Engineer: The target is a helix-turn-helix domain protein from unclassified Caudoviricetes.

Target sequence: MIVFVIKHLSEEKGLSRYKLAKLAGISKPYLILLEDNKRMNPTLHVLESIANVLNVNVKKLFYSELDVEELREEMYRRIEVLGLDSKEVYEISQIIDLLLNVEGTFK

Starting minibinder: SEAEARARFRRLAREARSLLRRLRRRGGRRTRREARYEWAYIRGKVRRVRRNPRAAREFVQVLRQENRFLEEMLRRQ

Predicted structure:
């Protein structure tokens, strides 16, 4: 199972939901469902459209439970270099939270 | 209920602190460092719940999974 991190990326880029949906050619309600991980199954085309608007590789739009170990190691690195209260630590912590909640859902 | 979620959150947080204390005592240098970072991560959730008790429900599952991870880490020591 995967977790979309589209909301995180759009906030980082300073892009509103309305603007992202408009530029990607999708409805705002549909985008909100993707951002909230309500188990939407977007096509690759939709994901590529979102990635293009955000100017990121499509692989940056999501993580899976297989990524948790790597994300923990990156979080540790960020804590050591940037400190616990840094924006960068908070951001990766939120991604880990999402992945851990999805993993628990499938018990 | 929210009260049950807060109670469960508090129990899981106490368990995590106990596991982390044991990791600090039994672990080598790398494990003790990782335990510090894991406590920082969990402490962030504790602070969030103190400010907004409704957040407890959101983090119960996170702490459950984190305690499993910490138990496995301790077993490897």
């Amino acid at each position: 199972m995967i977790v979309f991190v589209i909301k995180h990326l759009s906030e980082e880029k300073g892009l509103s939901r309305y603007k992202l949906a408009k530029l990607a050619g999708i409805s705002k309600p549909y985008l909100i469902l993707l951002e909230d991980n309500k188990r939407m199954n977007p096509t690759l085309h939709v994901l590529e459209s979102i990635a293009n608007v955000l100017n990121v590789n499509v692989k940056k739009l999501f993580y899976s439970e297989l990524d948790v170990e790597e994300l923990r190691e990156e979080m540790y690195r960020r804590i050591e270099v940037l400190g616990l209260d840094s924006k960068e630590v908070y951001e990766i912590s939120q991604i880990i939270d999402l992945l851990l909640n999805v993993e628990g859902t499938f018990k | 209920s929210e009260a049950e979620a807060r109670a469960r959150f508090r129990r899981l947080a106490r368990e995590a602190r106990s596991l982390l204390r044991r990791l600090r005592r039994r672990g080598g240098r790398r494990t003790r460092r990782e335990a510090r970072y894991e406590w920082a991560y969990i402490r962030g959730k504790v602070r969030r719940v103190r400010r907004n008790p409704r957040a407890a429900r959101e983090f119960v599952q996170v702490l459950r999974q984190e305690n499993r991870f910490l138990e496995e880490m301790l077993r490897r020591q």

All structures and effects of edits are inferred from predictions, not measured.

In the first step, which direction does predicted binding move with binder edits Q65E, E66T and F69Y?

Analyst: Sharply downward, with no reliable pose. In the starting design, these helix 3 residues all touch the target: Q65 rests on L100, E66 forms a salt bridge with R72, and F69 lies against R72. Putting a charge beside the greasy L100 may be costly, but the edits can't be separated.

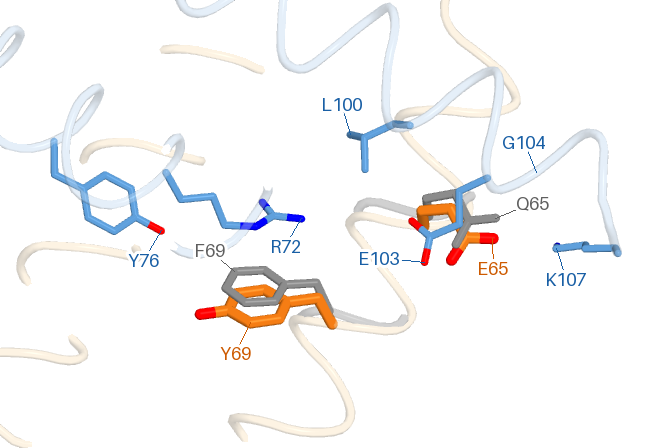
F69Y and Q65E overlaid on the earlier pose near target R72 and L100, with old side chains gray, new ones orange and target residues blue. Here and below, any dashes link polar atoms that lie close in one sampled model; the description keeps to bonds found in a majority of the models.

Engineer: Would you keep or drop a variant with Y37H, Q65D, R68Q and F69E?

Analyst: Drop it; predicted binding suffers badly, and no dependable pose emerges. Y37, on binder helix 2, packs against target Y76, I79 and E80 and hydrogen-bonds to E80. Histidine offers less surface and reach. Position 65 again turns acidic and 69 loses its ring, while R68 has no steady contact to lose.

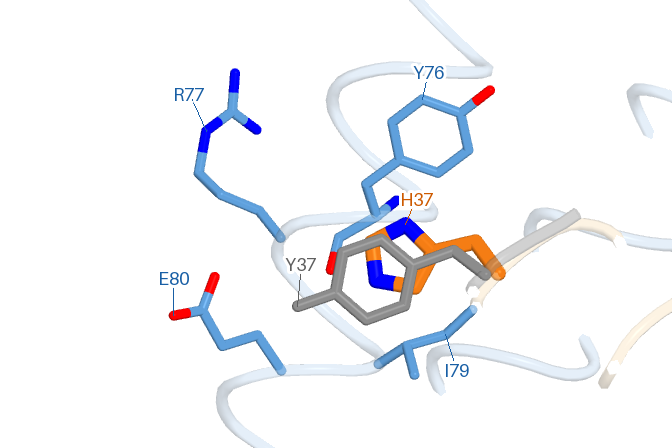
Y37H overlaid on the earlier pose beside target Y76, I79 and E80.

Engineer: Do Y41H, E58T, Q61N and E66I make a stronger binder?

Analyst: No, it's predicted to be far weaker, with no settled placement. Binder Y41 lies against target M75, S93 and I96 and hydrogen-bonds to D97, a combination histidine may be too short to reproduce. The edits also remove the salt bridge from binder E66 and shorten Q61 and E58, which respectively touch and graze target N101.

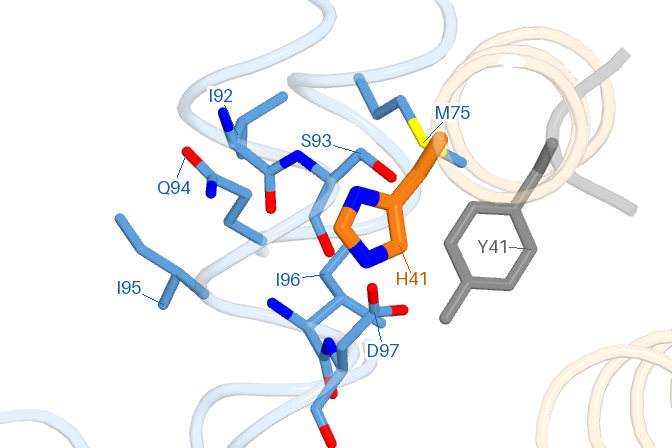
Y41H overlaid on the earlier pose among target M75, S93, I96 and D97.

Engineer: Is E34Y with K45Q, F59W and E66H an improvement over the current lead?

Analyst: No, it's a big predicted setback, and the docking is uncertain. Binder K45 hydrogen-bonds to target S93 and pairs with D97; neutral glutamine can't keep that charge pairing. The E66 bridge goes too, and added bulk at 34, against target Y76, or at 59, near D97, might crowd the interface.

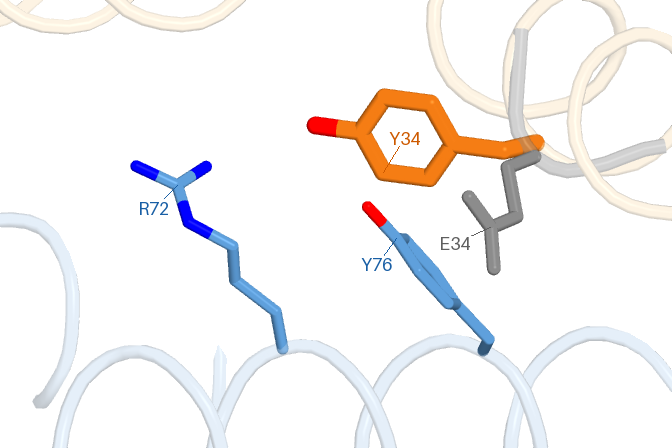
E34Y overlaid on the earlier pose near target R72 and Y76.

Engineer: Would you expect Y37L, Q61R and E66M to destabilise the complex?

Analyst: Yes, it's likely much less stable, and no clear pose forms. Leucine keeps binder position 37 hydrophobic but can't hydrogen-bond to target E80. Meanwhile a long, charged side chain replaces the glutamine against target N101, and methionine can't pair with R72. Any of these could contribute.

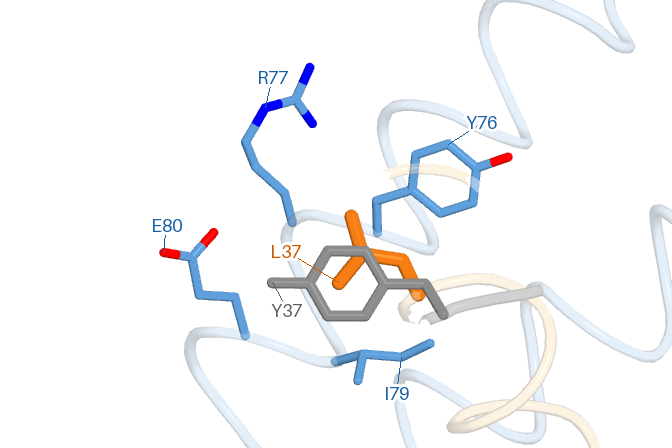
Y37L overlaid on the earlier pose beside target Y76, I79 and E80.

Engineer: Which way does predicted binding go with E34K, A40L, R47Q and F69Y?

Analyst: Upward, and this becomes the current lead. Binder K34 still touches target Y76 and adds salt bridges to E69 and E73, while binder R33 also picks up E73. That acidic patch plausibly prefers lysine to glutamate. Binder Y69 keeps its ring on target R72 and adds a hydrogen bond to target E69. L40 touches target L84, as the alanine did, and Q47 gives up a bridge to D85. The credit belongs to the set.

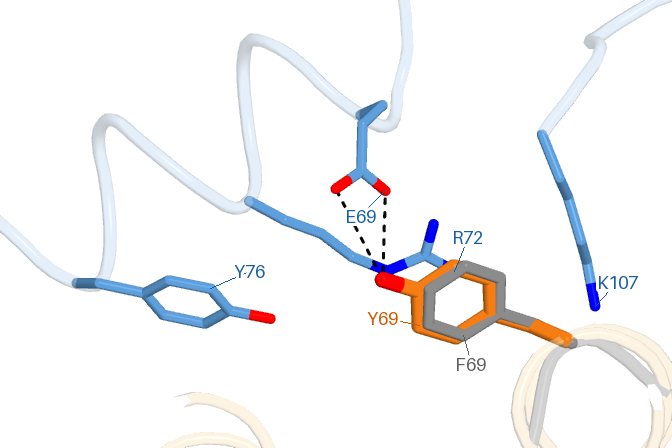
F69Y near target E69 and R72, with the old binder overlaid on the new pose.

Engineer: Keep or drop Y37R, Y41H, F59H and Y69W?

Analyst: Drop them; predicted binding falls steeply, leaving no trustworthy pose. The binder loses tyrosines that hydrogen-bond to target E80, D97 and E69, while F59 only grazes D97. Arginine at 37 could in principle pair with E80, but it would probably replace the ring's packing poorly.

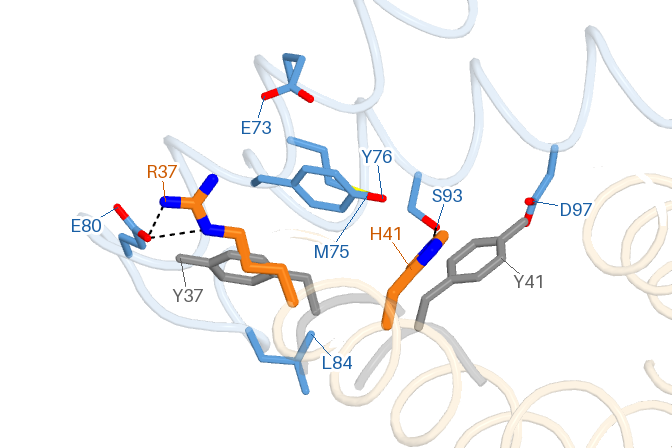
Y41H and Y37R near target M75, Y76, E80 and D97.

Engineer: Is the variant with Y37H, V62L and Q65R a stronger binder?

Analyst: No, it's predicted to be much weaker and has no convincing placement. Besides losing Y37, it enlarges binder V62, which sits against target D97 and L100, and puts a positive charge beside L100. Crowding is possible, but these contacts don't identify a cause.

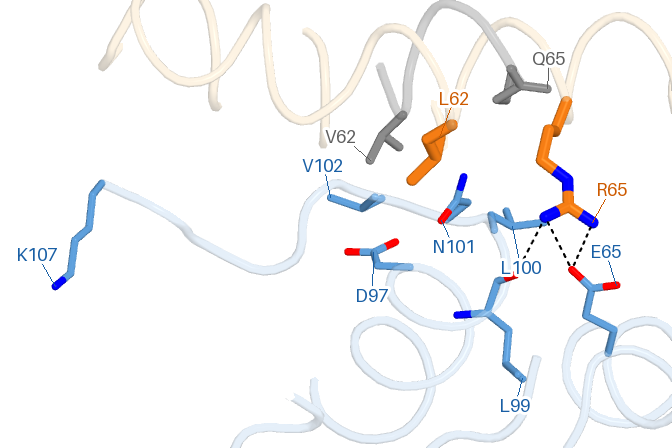
Q65R and V62L near target D97, L100 and N101.

Engineer: Do V46I, E58Q and E66T improve on the current lead?

Analyst: No, they're predicted to be on par, so the lead stays. Binder position 46 makes no steady contact either way, and Q58 gains a backbone hydrogen bond with target N101. T66 loses the salt bridge and only brushes target R72 and L100. That bridge looks dispensable, unless Q58 compensates. With E66T and F69Y each tolerated in other combinations, Q65E becomes the main suspect in the first step.

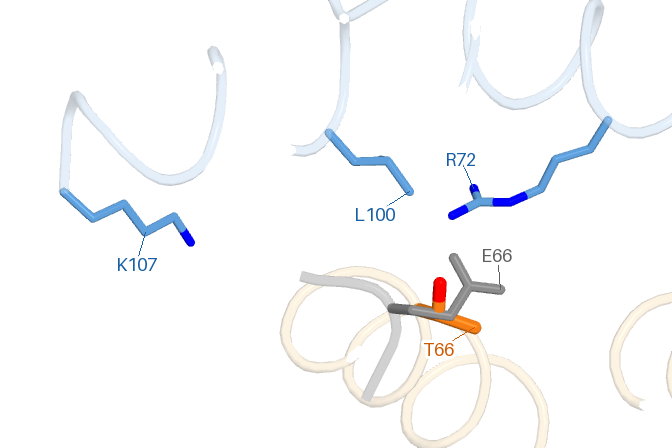
E66T near target R72, L100 and K107.

Engineer: Would E38S and Y69A destabilise the complex?

Analyst: Yes, probably severely; no firm pose remains. Binder E38 pairs with target R72 and both packs against and hydrogen-bonds to Y76, while binder Y69 also lies on R72. Shrinking both presumably strips away much of the support around that arginine.

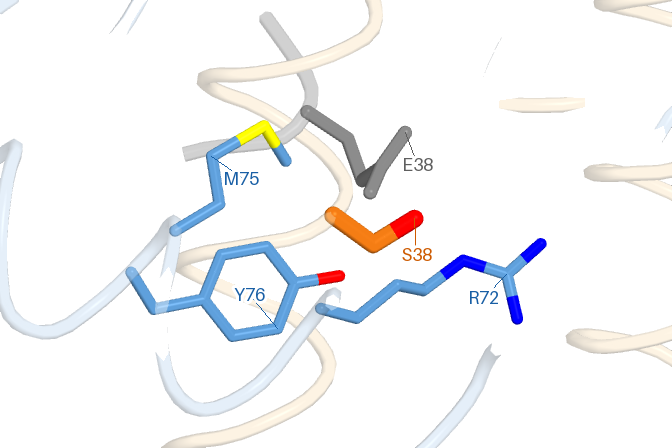
E38S near target R72, M75 and Y76.

Engineer: Where does predicted binding move with Y37K and Q61Y?

Analyst: Far downward, without a credible pose. Like arginine, lysine at binder position 37 offers target E80 a complementary charge but no ring for Y76 and I79. Tyrosine at 61 may also be too bulky beside target N101.

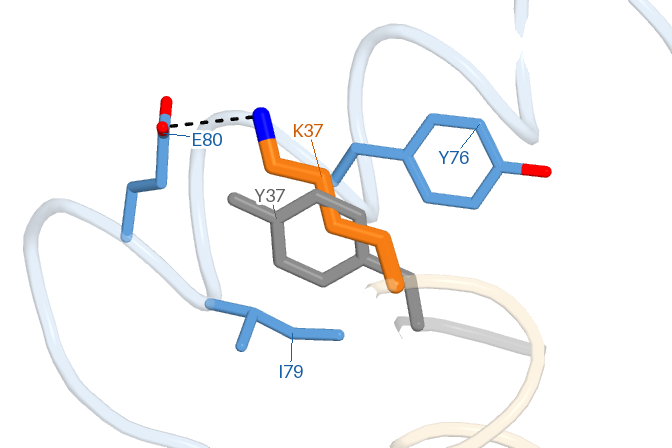
Y37K beside target Y76, I79 and E80.

Engineer: Would you keep R33L, Y37I, L40F and Q65Y?

Analyst: No; predicted binding drops heavily, and the placement is unresolved. The binder gives up the groups that bond to target E73 and E80, and puts rings where it meets L84 and L100. Extra hydrophobicity apparently doesn't make up for lost polar contacts or altered shape.

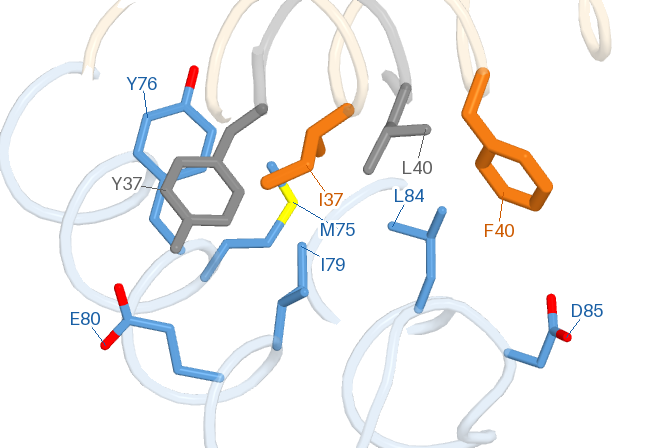
Y37I and L40F near target Y76, I79, E80 and L84.

Engineer: Do R22E and G44L give a stronger binder?

Analyst: Yes, it's predicted to be stronger and becomes the current lead. Glycine at binder position 44 has no steady contact, whereas leucine reaches L84 on a target loop, although binder K34 stops packing against Y76. Leucine also favors a helix more than glycine does. Position 22, on helix 1, makes no lasting contact before or after, so G44L is the likelier contributor, though it isn't isolated.

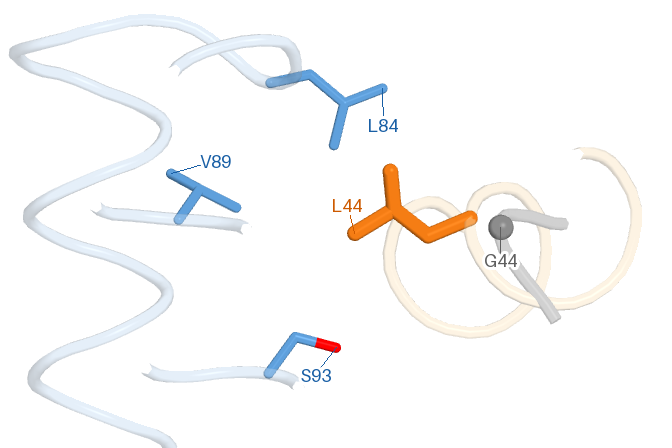
G44L near target L84, V89 and S93.

Engineer: Is Y37I with E38L and Y41T an improvement?

Analyst: No, it's a large predicted step backward, with no reliable docking. These helix 2 positions lose the side chains that bond to target E80, R72, Y76 and D97. Isoleucine and threonine also branch close to the backbone and probably can't cover what the tyrosines do.

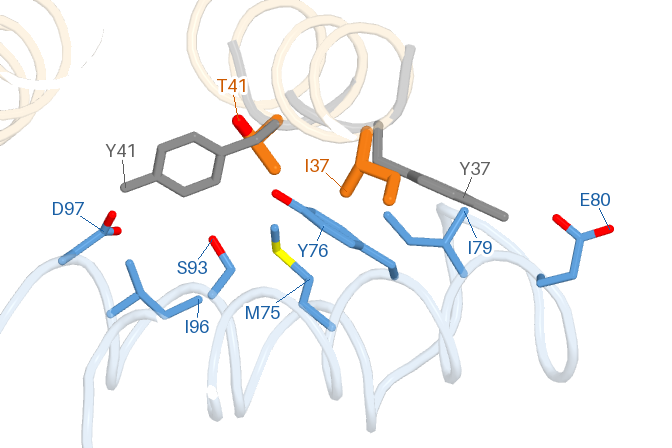
Y37I and Y41T overlaid on the earlier pose near target Y76, E80, I96 and D97.

Engineer: Would you expect L40V, L44F, E58R and F59W to destabilise the complex?

Analyst: Yes, it's likely destabilised a great deal, although a pose persists. Binder F44 leaves target L84 for V89 and S93, V40 touches I79 and L84, W59 packs against D97, and R58 still only skims N101. Elsewhere, binder R33 switches from target E73 to E80, K34 loses its bridge to E69, and Q61 comes off N101. The new bulk may shift the binder out of its better fit.

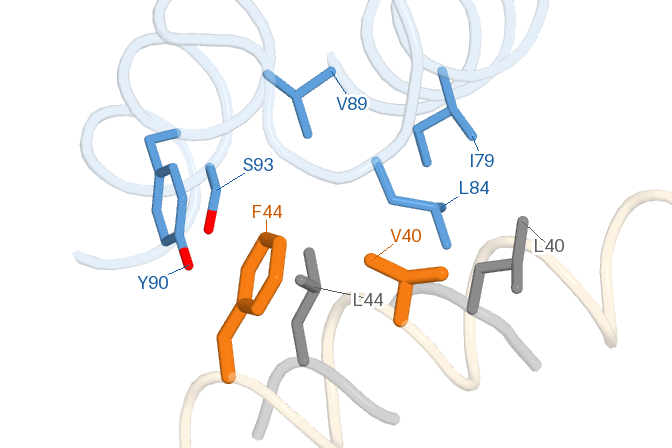
L44F and L40V near target I79, L84, V89 and S93.

Engineer: Which direction does predicted binding take with A13V, R24Q and Q65M?

Analyst: Upward, so these edits join the current lead. In the preceding lead, binder Q65 touches target L100 and G104; methionine keeps both and adds E103. Its flexible, uncharged chain plausibly suits this surface better than the charged or aromatic replacements seen earlier. Binder L40 also gains target I79. Positions 13 and 24, on helix 1, have no steady target contact, though indirect effects remain possible.

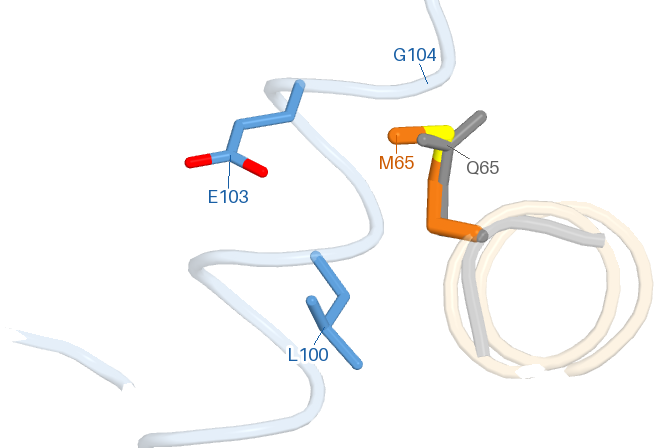
Q65M beside target L100, E103 and G104.

Engineer: Keep or drop E38F, L40I and R68K?

Analyst: Drop them; predicted binding suffers greatly. Binder F38 lies against target R72 but loses the glutamate's salt bridge and its hold on Y76, and binder K34 loses a hydrogen bond to Y76 too. I40 preserves the contacts with target I79 and L84, and K68 forfeits only a glancing touch on K107. That points toward position 38, without proving it.

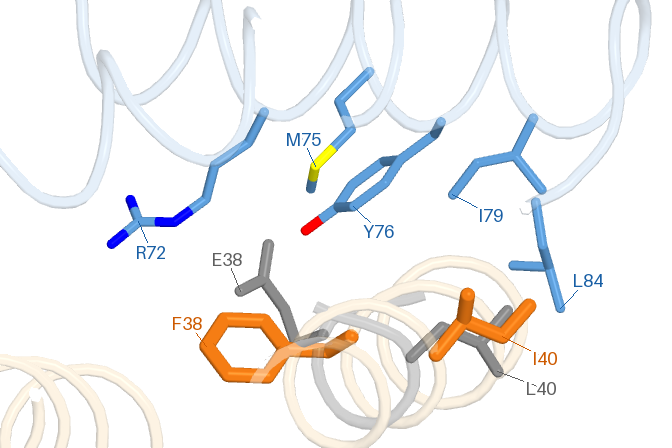
E38F and L40I near target R72, Y76, I79 and L84.

Engineer: Is the E38Y and R43M variant a stronger binder?

Analyst: No, it's predicted to be far weaker, with no stable placement. Binder R43 only brushes target L84, so E38Y is the likelier cause. Tyrosine can hydrogen-bond, but it's bulky and lacks the negative charge that complements target R72.

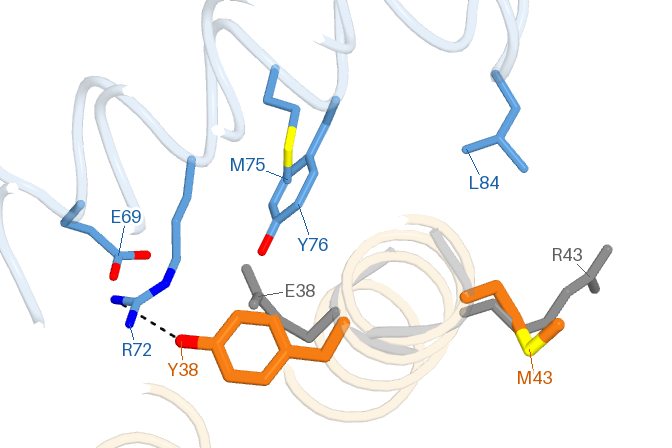
E38Y and R43M near target R72, Y76 and L84.

Engineer: Which design comes out best overall?

Analyst: The one carrying A13V, R22E, R24Q, E34K, A40L, G44L, R47Q, Q65M and F69Y. It's predicted to bind far better than the start, with a confidently modelled interface.

Final sequence: SEAEARARFRRLVREARSLLRELQRRGGRRTRRKARYEWLYIRLKVQRVRRNPRAAREFVQVLRMENRYLEEMLRRQ

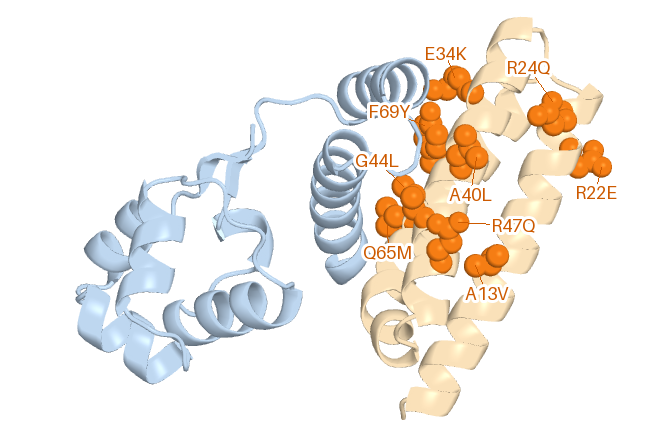
The final complex, with the target pale blue, the binder pale orange and side chains that differ from the start as orange spheres.

Engineer: What does this target want from a binder?

Analyst: On binder helix 2, the predictions favor tyrosines at 37 and 41, which combine packing with hydrogen bonds to target E80 and D97, and glutamate at 38 for target R72 and Y76. They also favor positive side chains at 33 and 34 facing the target's E69–E73 patch, lysine at 45 for D97, and leucines at 40 and 44 against L84.

On helix 3, they favor glutamine at 61, valine at 62 and methionine at 65 along the target's L100–G104 stretch, with tyrosine at 69 against R72 and E69. The salt bridges from binder positions 47 and 66 appear negotiable.

The predictions argue against replacing Y37, E38 or Y41, placing a charge at 65, or putting rings at 40, 44 or 65. Because the edits always come in groups, each of these preferences is an inference, best supported where several different replacements fare alike.